# Tuning a nanobody against MEX3C

The target is the human RNA-binding E3 ubiquitin-protein ligase MEX3C.

Target sequence: MGHHHHHHMSPNLPGQTTVQVRVPYRVVGLVVGPKGATIKRIQQQTHTYIVTPSRDKEPVFEVTGMPENVDRAREEIEMHIAMRTG

Starting nanobody, numbered sequentially along the chain: QVQLVESGGGLVQAGGSLRLSCAASGRTDIITFMGWFRQAPGKEREFVAAINWSRGRTYYADSVKGRFTISRDNAKNTVYLQMNSLKPEDTAVYYCAAVNLSYDSSGNMPLIKYWGQGTQVTVSS

Computed backbone of the complex, before any changes:
């Protein structure tokens, strides 16, 4: 009889990857958007799961999904920063 | 390092069309995105459209989707904004922008933008 201990959830399914997208600290709120609307839209449009950095940690978004989807999500984050005034 | 020259602005009646051009010169190899912003009198400069320089993916503000089309001509280092079904609300100075996105050795993303001088678009009713 085996025991299974689940101390952490594993979000990566076969073929999925997790990429870190670092942004300047001052724009974390811009990327998240009002009530999280911007980051939620990016998740839905790219079919990715995105973990928003907490205020007391490095300004890094963790993006999980199929490689092509993760690339699109990174570009969406970068484009949002680049084309909005800061 | 990057110089941008806009052209194609002018006066047009509502419902009409204009095509803006933005020619890039200098270190065009560093450009990540090119795009258009606009600024109406008394308002803040707002995003209109952008294109990923190497991959060609396009992005639009909600207010212009379906009416404006951004495109590029790599041989001429030029982006275009085709503006159809123009409305008086589109009246503004249109600015071309080029963006270099890079990460420094500390992992920070210094954002460098280059701006053109702007071209006036006036849409009369």
């Amino acid at each position: 009889m085996g025991h299974h201990h689940h101390h952490h959830m594993s979000p990566n399914l076969p073929g999925q990857t997790t990429v870190q997208v670092r942004v300047p600290y001052r724009v974390v709120g811009l990327v998240v958007g009002p009530k999280g609307a911007t980051i939620k839209r990016i998740q839905q449009q790219t079919h990715t799961y995105i973990v928003t950095p907490s205020r007391d940690k490095e300004p890094v978004f963790e993006v999980t999904g199929m490689p092509e989807n993760v690339d699109r999500a990174r570009e969406e984050i970068e484009m949002h920063i680049a084309m909005r005034t800061g | 390092q990057v110089q941008l020259v806009e052209s194609g602005g002018g006066l047009v009646q509502a419902g009409g069309s204009l095509r803006l051009s933005c020619a890039a010169s200098g270190r065009t190899d560093i450009i990540t995105f090119m795009g258009w912003f606009r600024q109406a009198p008394g308002k803040e400069r707002e995003f209109v459209a952008a294109i990923n320089w190497s991959r060609g993916r396009t992005y639009y503000a909600d207010s212009v989707k379906g009416r404006f089309t951004i495109s590029r001509d790599n041989a001429k280092n030029t982006v275009y904004l085709q503006m159809n079904s123009l409305k008086p609300e589109d009246t503004a100075v249109y600015y071309c922008a080029a963006v270099n996105l890079s990460y420094d050795s500390s992992g920070n993303m210094p954002l460098i933008k280059y701006w053109g001088q702007g071209t006036q678009v006036t849409v009369s009713s």

All structures and binding effects described here are computed, not measured.

## 1. N52->R

N52, in the nanobody's CDR2, hydrogen-bonds to the target's E75 and rests against it. With arginine in its place, the variant ranks about level with the start and is set aside.

R52 forms salt bridges with the target's E75 and E78, but also approaches its positively charged R74. The binder's F33 and R57 stop packing on E75, so the gains and costs may cancel.

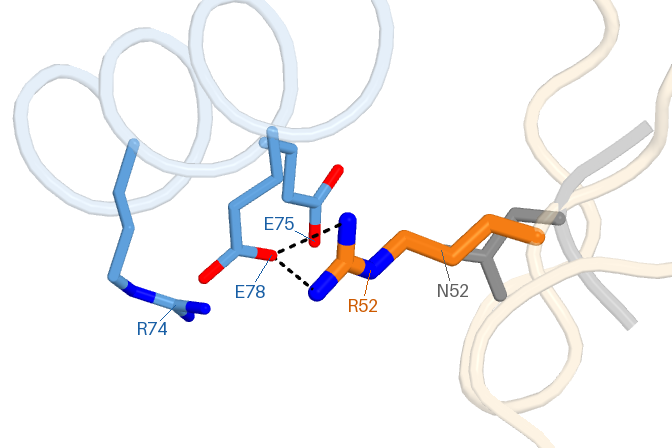
N52->R beside the target's R74, E75 and E78, with the old side chain in gray, the new one in orange and target residues in blue. Throughout, dashed lines are the polar contacts of just the one model drawn; the text goes by what most predictions agree on, which may be fewer bonds.

## 2. L101->I

In CDR3, L101 lies against E78 and A82 on a target helix. Isoleucine is predicted to improve binding, making this the best design so far.

I101 keeps only the E78 contact, while the binder's M109 now reaches the target's I81 and its K113 packs on A82. A side chain that branches closer to the backbone may let the surrounding loop settle more comfortably.

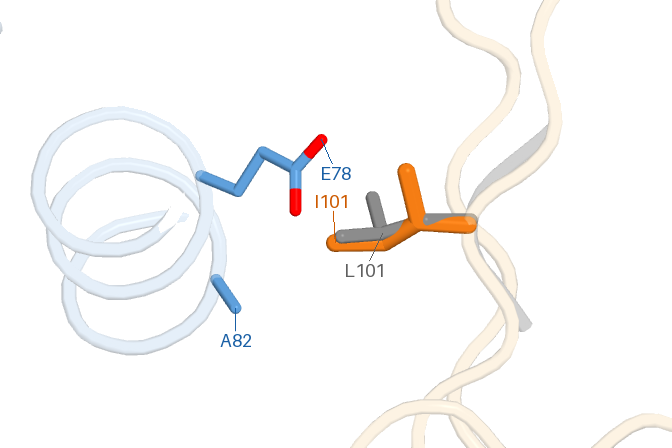
L101->I with the target's E78 and A82.

## 3. N52->R

With I101 in place, N52 still hydrogen-bonds to the target's E75. This time arginine ranks better, and it is carried forward.

R52 again pairs with E75 and E78 despite the nearby R74, and now also lies against the target's M79. The binder's R57 gains a salt bridge to E76, and its Y59 a hydrogen bond to the same glutamate. The benefit of arginine seems to depend on how its neighbors sit.

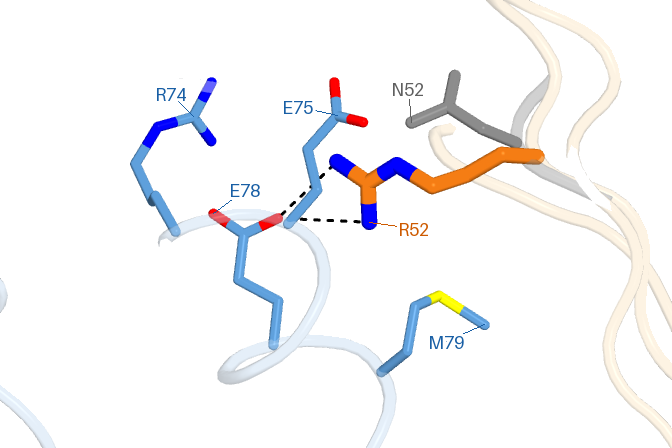
N52->R among the target's R74, E75, E78 and M79.

## 4. R57->E/G107->S

R57, in CDR2, forms a salt bridge with the target's E76 and sits against the like-charged R72. G107, in CDR3, only grazes the target's R22. The pair brings a predicted loss and is dropped.

E57 places a negative charge near the target's E75 and E76, and Y59 loses its hydrogen bond. S107 remains on the fringe. Repulsion is the likely problem, though neither mutation is tested alone.

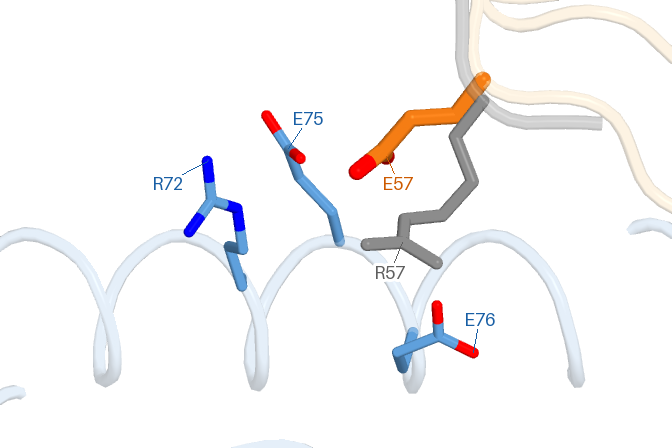
R57->E near the target's R72, E75 and E76.

## 5. Y103->F

The CDR3 residue Y103 leans on the target's R74 and E78 and hydrogen-bonds to E78. Phenylalanine ranks worse, so tyrosine stays.

F103 makes only glancing contact with the target's R22 and E78. Since the mutation removes just the hydroxyl, that group's hydrogen bond probably holds the ring in place.

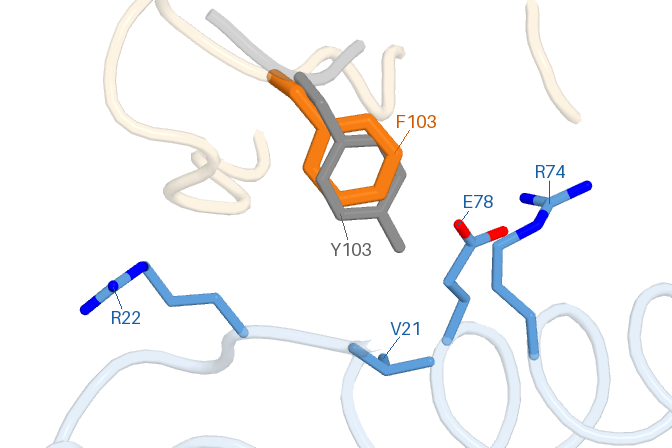
Y103->F with the target's V21, R22, R74 and E78.

## 6. A50->F/I101->N

A50, in CDR2, hardly reaches the target's M79, while I101 packs against its E78. Together these mutations are predicted to impair binding, and neither is kept.

F50 contacts the target's A82 and M83, and N101 hydrogen-bonds to the backbone of E78. However, R52 leaves M79, and both R57 and Y59 lose their polar links to E76. The bulky ring may displace CDR2, but the polar residue at 101 could also be responsible.

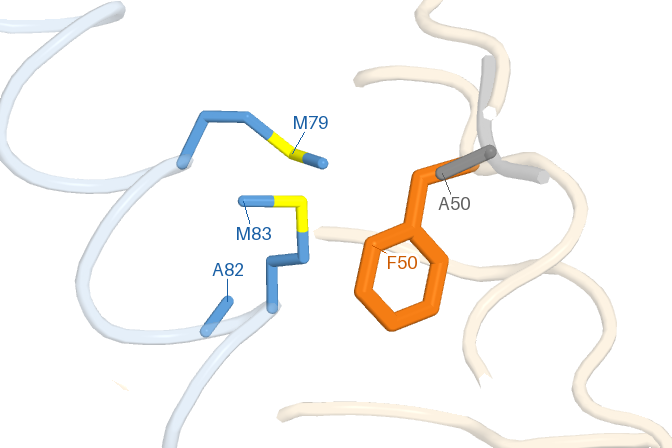
A50->F beside the target's M79, A82 and M83.

## 7. P110->V/L111->I

Both positions are in CDR3, where P110 has no lasting contact with the target and L111 rests on its A82. The result is a large predicted gain, and this becomes the best design so far.

V110 also stays off the target, but I111 covers both I81 and A82. In CDR2, S54 gains a hydrogen bond to the target's E75, and R57 moves away from R72 to pack on E76. Better hydrophobic fit may help, as may freeing the backbone from proline; the credit belongs to the pair.

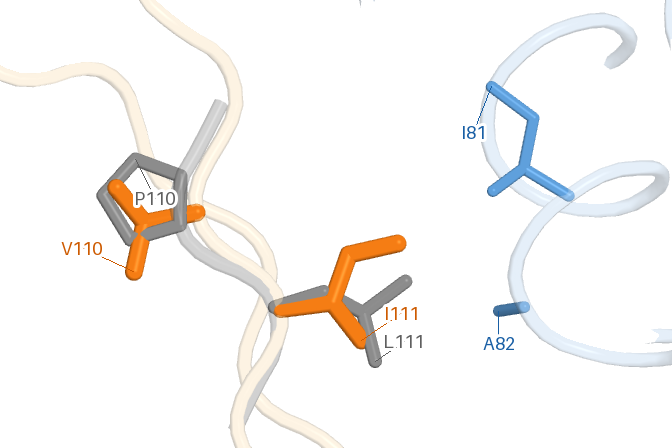
P110->V/L111->I with the target's I81 and A82.

## 8. R55->Y

R55, in CDR2, makes salt bridges with the target's D71 and E75 and lies along R72. Tyrosine leaves the ranking essentially unchanged and is not adopted.

Y55 finds no stable contact, and the binder's R57 drifts back toward R72. The lost salt bridges apparently contribute little, perhaps because water competes well for these charges.

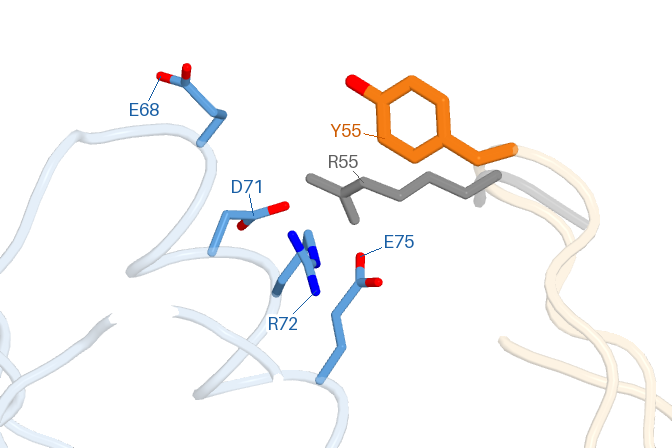
R55->Y near the target's E68, D71, R72 and E75.

## 9. F33->Y/R55->D

F33, in CDR1, sits on the target's M79 and A82, and R55 pairs with its D71 and E75. This variant ranks below the best design so far.

Y33 hydrogen-bonds to the backbone of E75 and keeps M79, but gives up A82. D55 has no steady partner, and S54 loses its hydrogen bond. A hydroxyl may suit this hydrophobic spot poorly, or aspartate may be unwelcome near an acidic surface. The variant cannot separate the two.

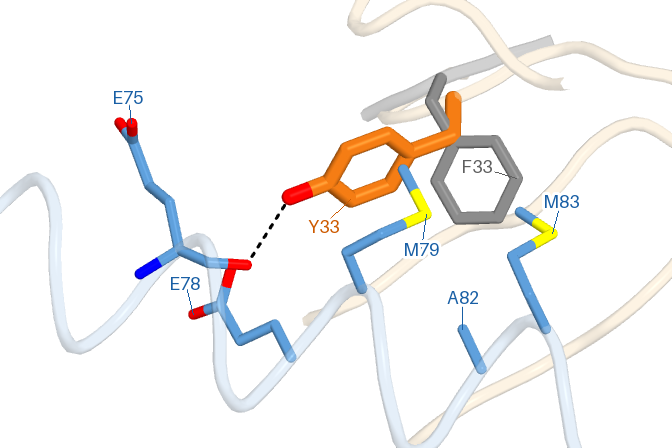
F33->Y among the target's E75, E78, M79, A82 and M83.

## 10. S54->T/R55->F

S54 hydrogen-bonds to the target's E75, next to R55 and its salt bridges with D71 and E75. Replacing both makes no clear difference to predicted binding, so the original residues remain.

Neither T54 nor F55 holds on to the target, and R57 loses its salt bridge with E76. The contacts alone would suggest a loss and do not explain the tolerance.

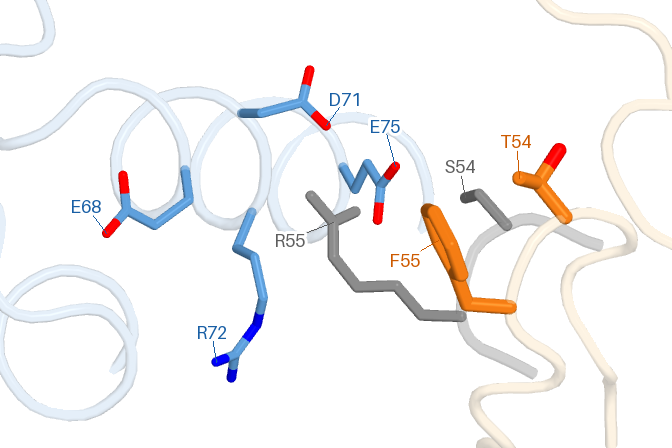
S54->T/R55->F with the target's E68, D71, R72 and E75.

## 11. R55->Q

Here glutamine, polar but uncharged, replaces the arginine that pairs with the target's D71 and E75. The variant ranks about the same and is not carried forward.

Q55 makes no persistent contact, and the hydrogen bond from S54 to E75 disappears. With tyrosine and phenylalanine also tolerated, position 55 appears not to need a positive charge.

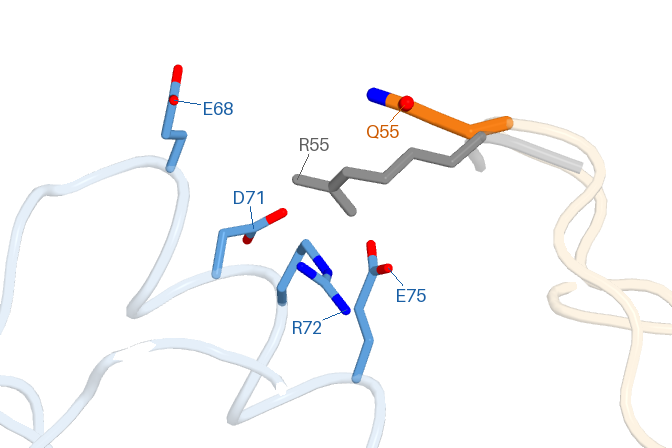
R55->Q near the target's E68, D71, R72 and E75.

## 12. R52->S/M109->L

R52 bridges the target's E75 and E78 and packs on M79. M109, in CDR3, lies against the target's V23, P24, E78 and I81, with a backbone-to-backbone hydrogen bond to R22. The combination ranks far worse and is discarded.

S52 scarcely reaches E75. L109 retains the backbone bond and the V23 and I81 contacts, but loses P24 and E78. Both side chains have less reach than those they replace, and either could account for much of the drop.

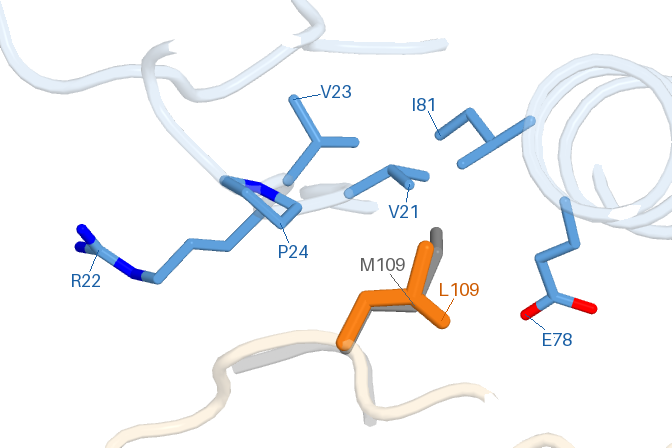
M109->L with the target's V21, R22, V23, P24, E78 and I81.

## 13. R57->M/Y59->V

R57 forms a salt bridge with the target's E76. Its CDR2 neighbor Y59 hydrogen-bonds to E76 and spreads across E76, M79 and M83. These mutations give a predicted loss and are left behind.

M57 packs against the target's E75, E76 and M79, while V59 touches only M83. Neither can offer E76 a polar partner, and the new nonpolar contacts apparently fail to compensate.

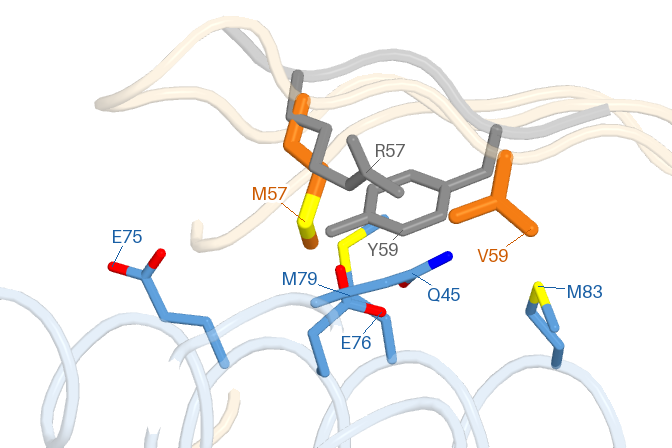
R57->M/Y59->V among the target's Q45, E75, E76, M79 and M83.

## 14. I101->V

I101 rests against the target's E78. Shortening it to valine is roughly neutral in the ranking, and isoleucine is retained.

V101 preserves that contact. Both residues branch at the beta carbon, so this shape may matter more than isoleucine's extra carbon.

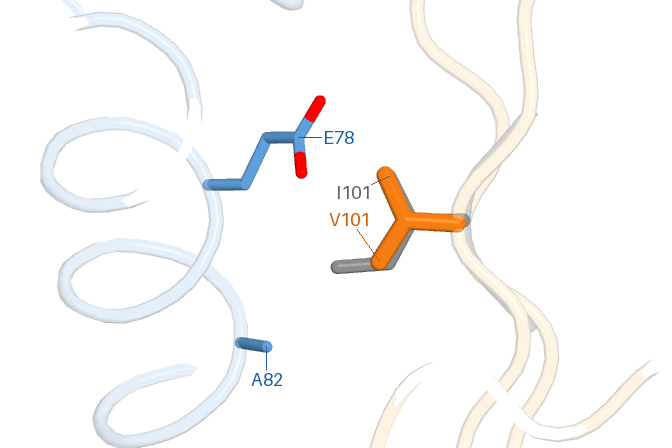
I101->V with the target's E78 and A82.

## 15. Y59->G

Y59 hydrogen-bonds to the target's E76 and covers M79 and M83. Removing the side chain is predicted to impair binding, so Y59 stays.

G59 barely brushes M79, and the binder's R52 also loses contact with that methionine. Tyrosine probably suits this spot because its ring covers hydrophobic surface while its hydroxyl reaches an acid, although glycine's flexibility could add to the cost.

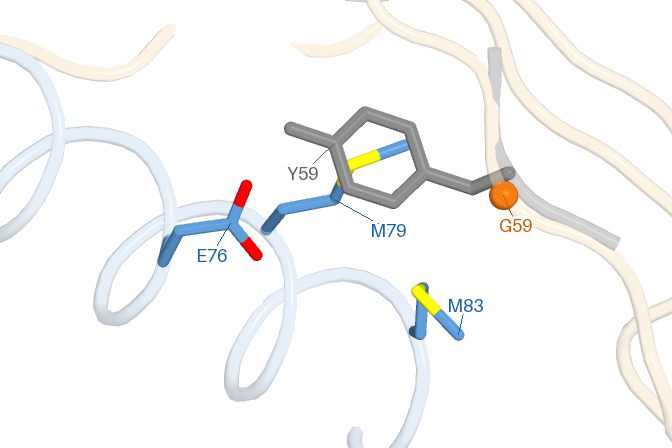
Y59->G beside the target's E76, M79 and M83.

## 16. I101->L/N108->D

I101 contacts the target's E78, and N108, also in CDR3, lies against its R22. The variant ranks worse and is not kept.

L101 still packs on E78. D108 makes only slight contact with R22, forming no salt bridge despite the opposite charges. In CDR2, S54 loses its hydrogen bond to E75. Either mutation might have shifted the fit.

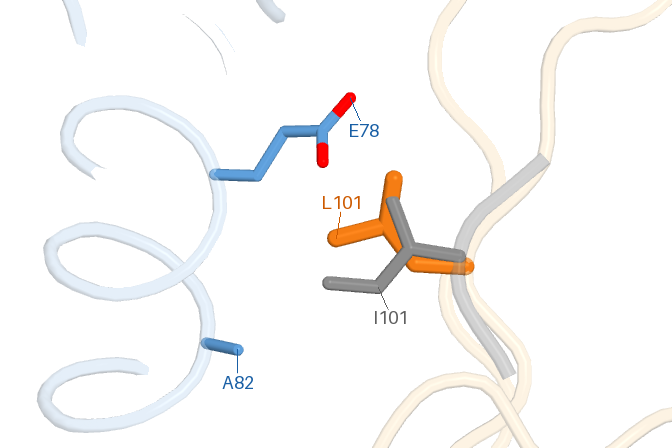
I101->L near the target's E78 and A82.

## 17. R52->N

This mutation restores the starting asparagine where R52 pairs with the target's E75 and E78 and rests on M79. The outcome is a predicted loss, and arginine remains.

N52 hydrogen-bonds to E75 but reaches neither E78 nor M79, and the binder's F33 slips off A82. As in variant 3, arginine's length and charge seem useful when isoleucine occupies position 101.

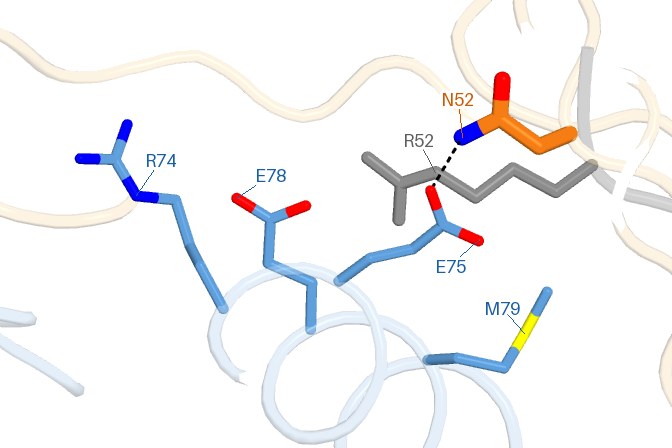
R52->N among the target's R74, E75, E78 and M79.

## 18. I101->L

I101, which packs on the target's E78, is changed back to leucine on its own. The variant ranks worse than the best design so far and is dropped.

L101 keeps the E78 contact, but M109 loses its backbone hydrogen bond to the target's R22. Together with variants 2 and 14, this suggests that beta branching helps position CDR3. Leucine alone could also explain the loss in variant 16, leaving the effect of D108 uncertain.

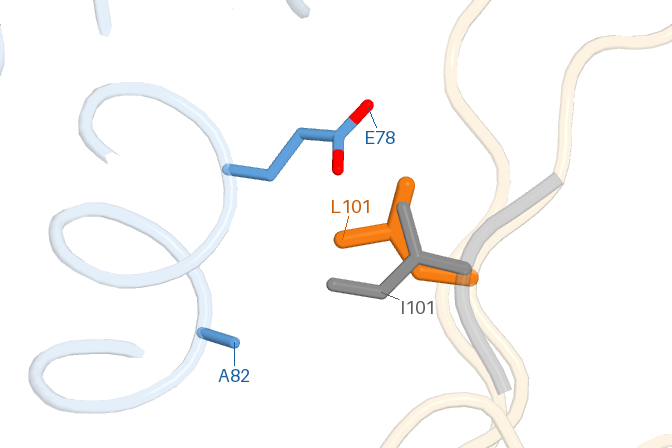
I101->L with the target's E78 and A82.

## The final design

The overall best is variant 7, which carries N52->R/L101->I/P110->V/L111->I. It ranks far better than the start, and its interface is predicted with confidence.

Final sequence: QVQLVESGGGLVQAGGSLRLSCAASGRTDIITFMGWFRQAPGKEREFVAAIRWSRGRTYYADSVKGRFTISRDNAKNTVYLQMNSLKPEDTAVYYCAAVNISYDSSGNMVIIKYWGQGTQVTVSS

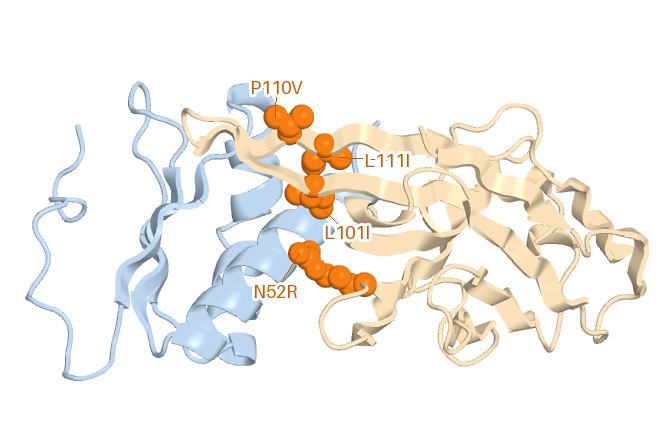
The whole final complex, with the target in pale blue, the binder in pale orange and side chains that differ from the start as orange spheres.

## What MEX3C wants from a binder

The predictions favor a binder that serves both the acidic and the hydrophobic parts of one target helix. For the target's E75, E76 and E78, that means arginine at binder position 52 and tyrosines at 59 and 103, whose hydroxyls reach the glutamates. R57 also looks worth keeping, though it was only changed alongside other residues.

The target's M79, I81, A82 and M83 are covered in the model by the binder's F33, framework F47, Y59, M109 and I111. M109 also reaches the target's R22 to P24 stretch, and K113 hydrogen-bonds to the backbone of A82 and T85. Within CDR3, the predictions favor isoleucine or valine at 101, and V110 with I111 as a pair. Positions 54 and 55 appear more forgiving, despite their polar contacts.

The changes to avoid, by these predictions, are shortening R52, stripping Y59 of its side chain, removing the hydroxyl of Y103 and putting leucine at 101. Acids at 55 or 57, a large ring at 50, tyrosine at 33, asparagine at 101 and leucine at 109 also call for caution, although each was seen only in a pair that ranked worse.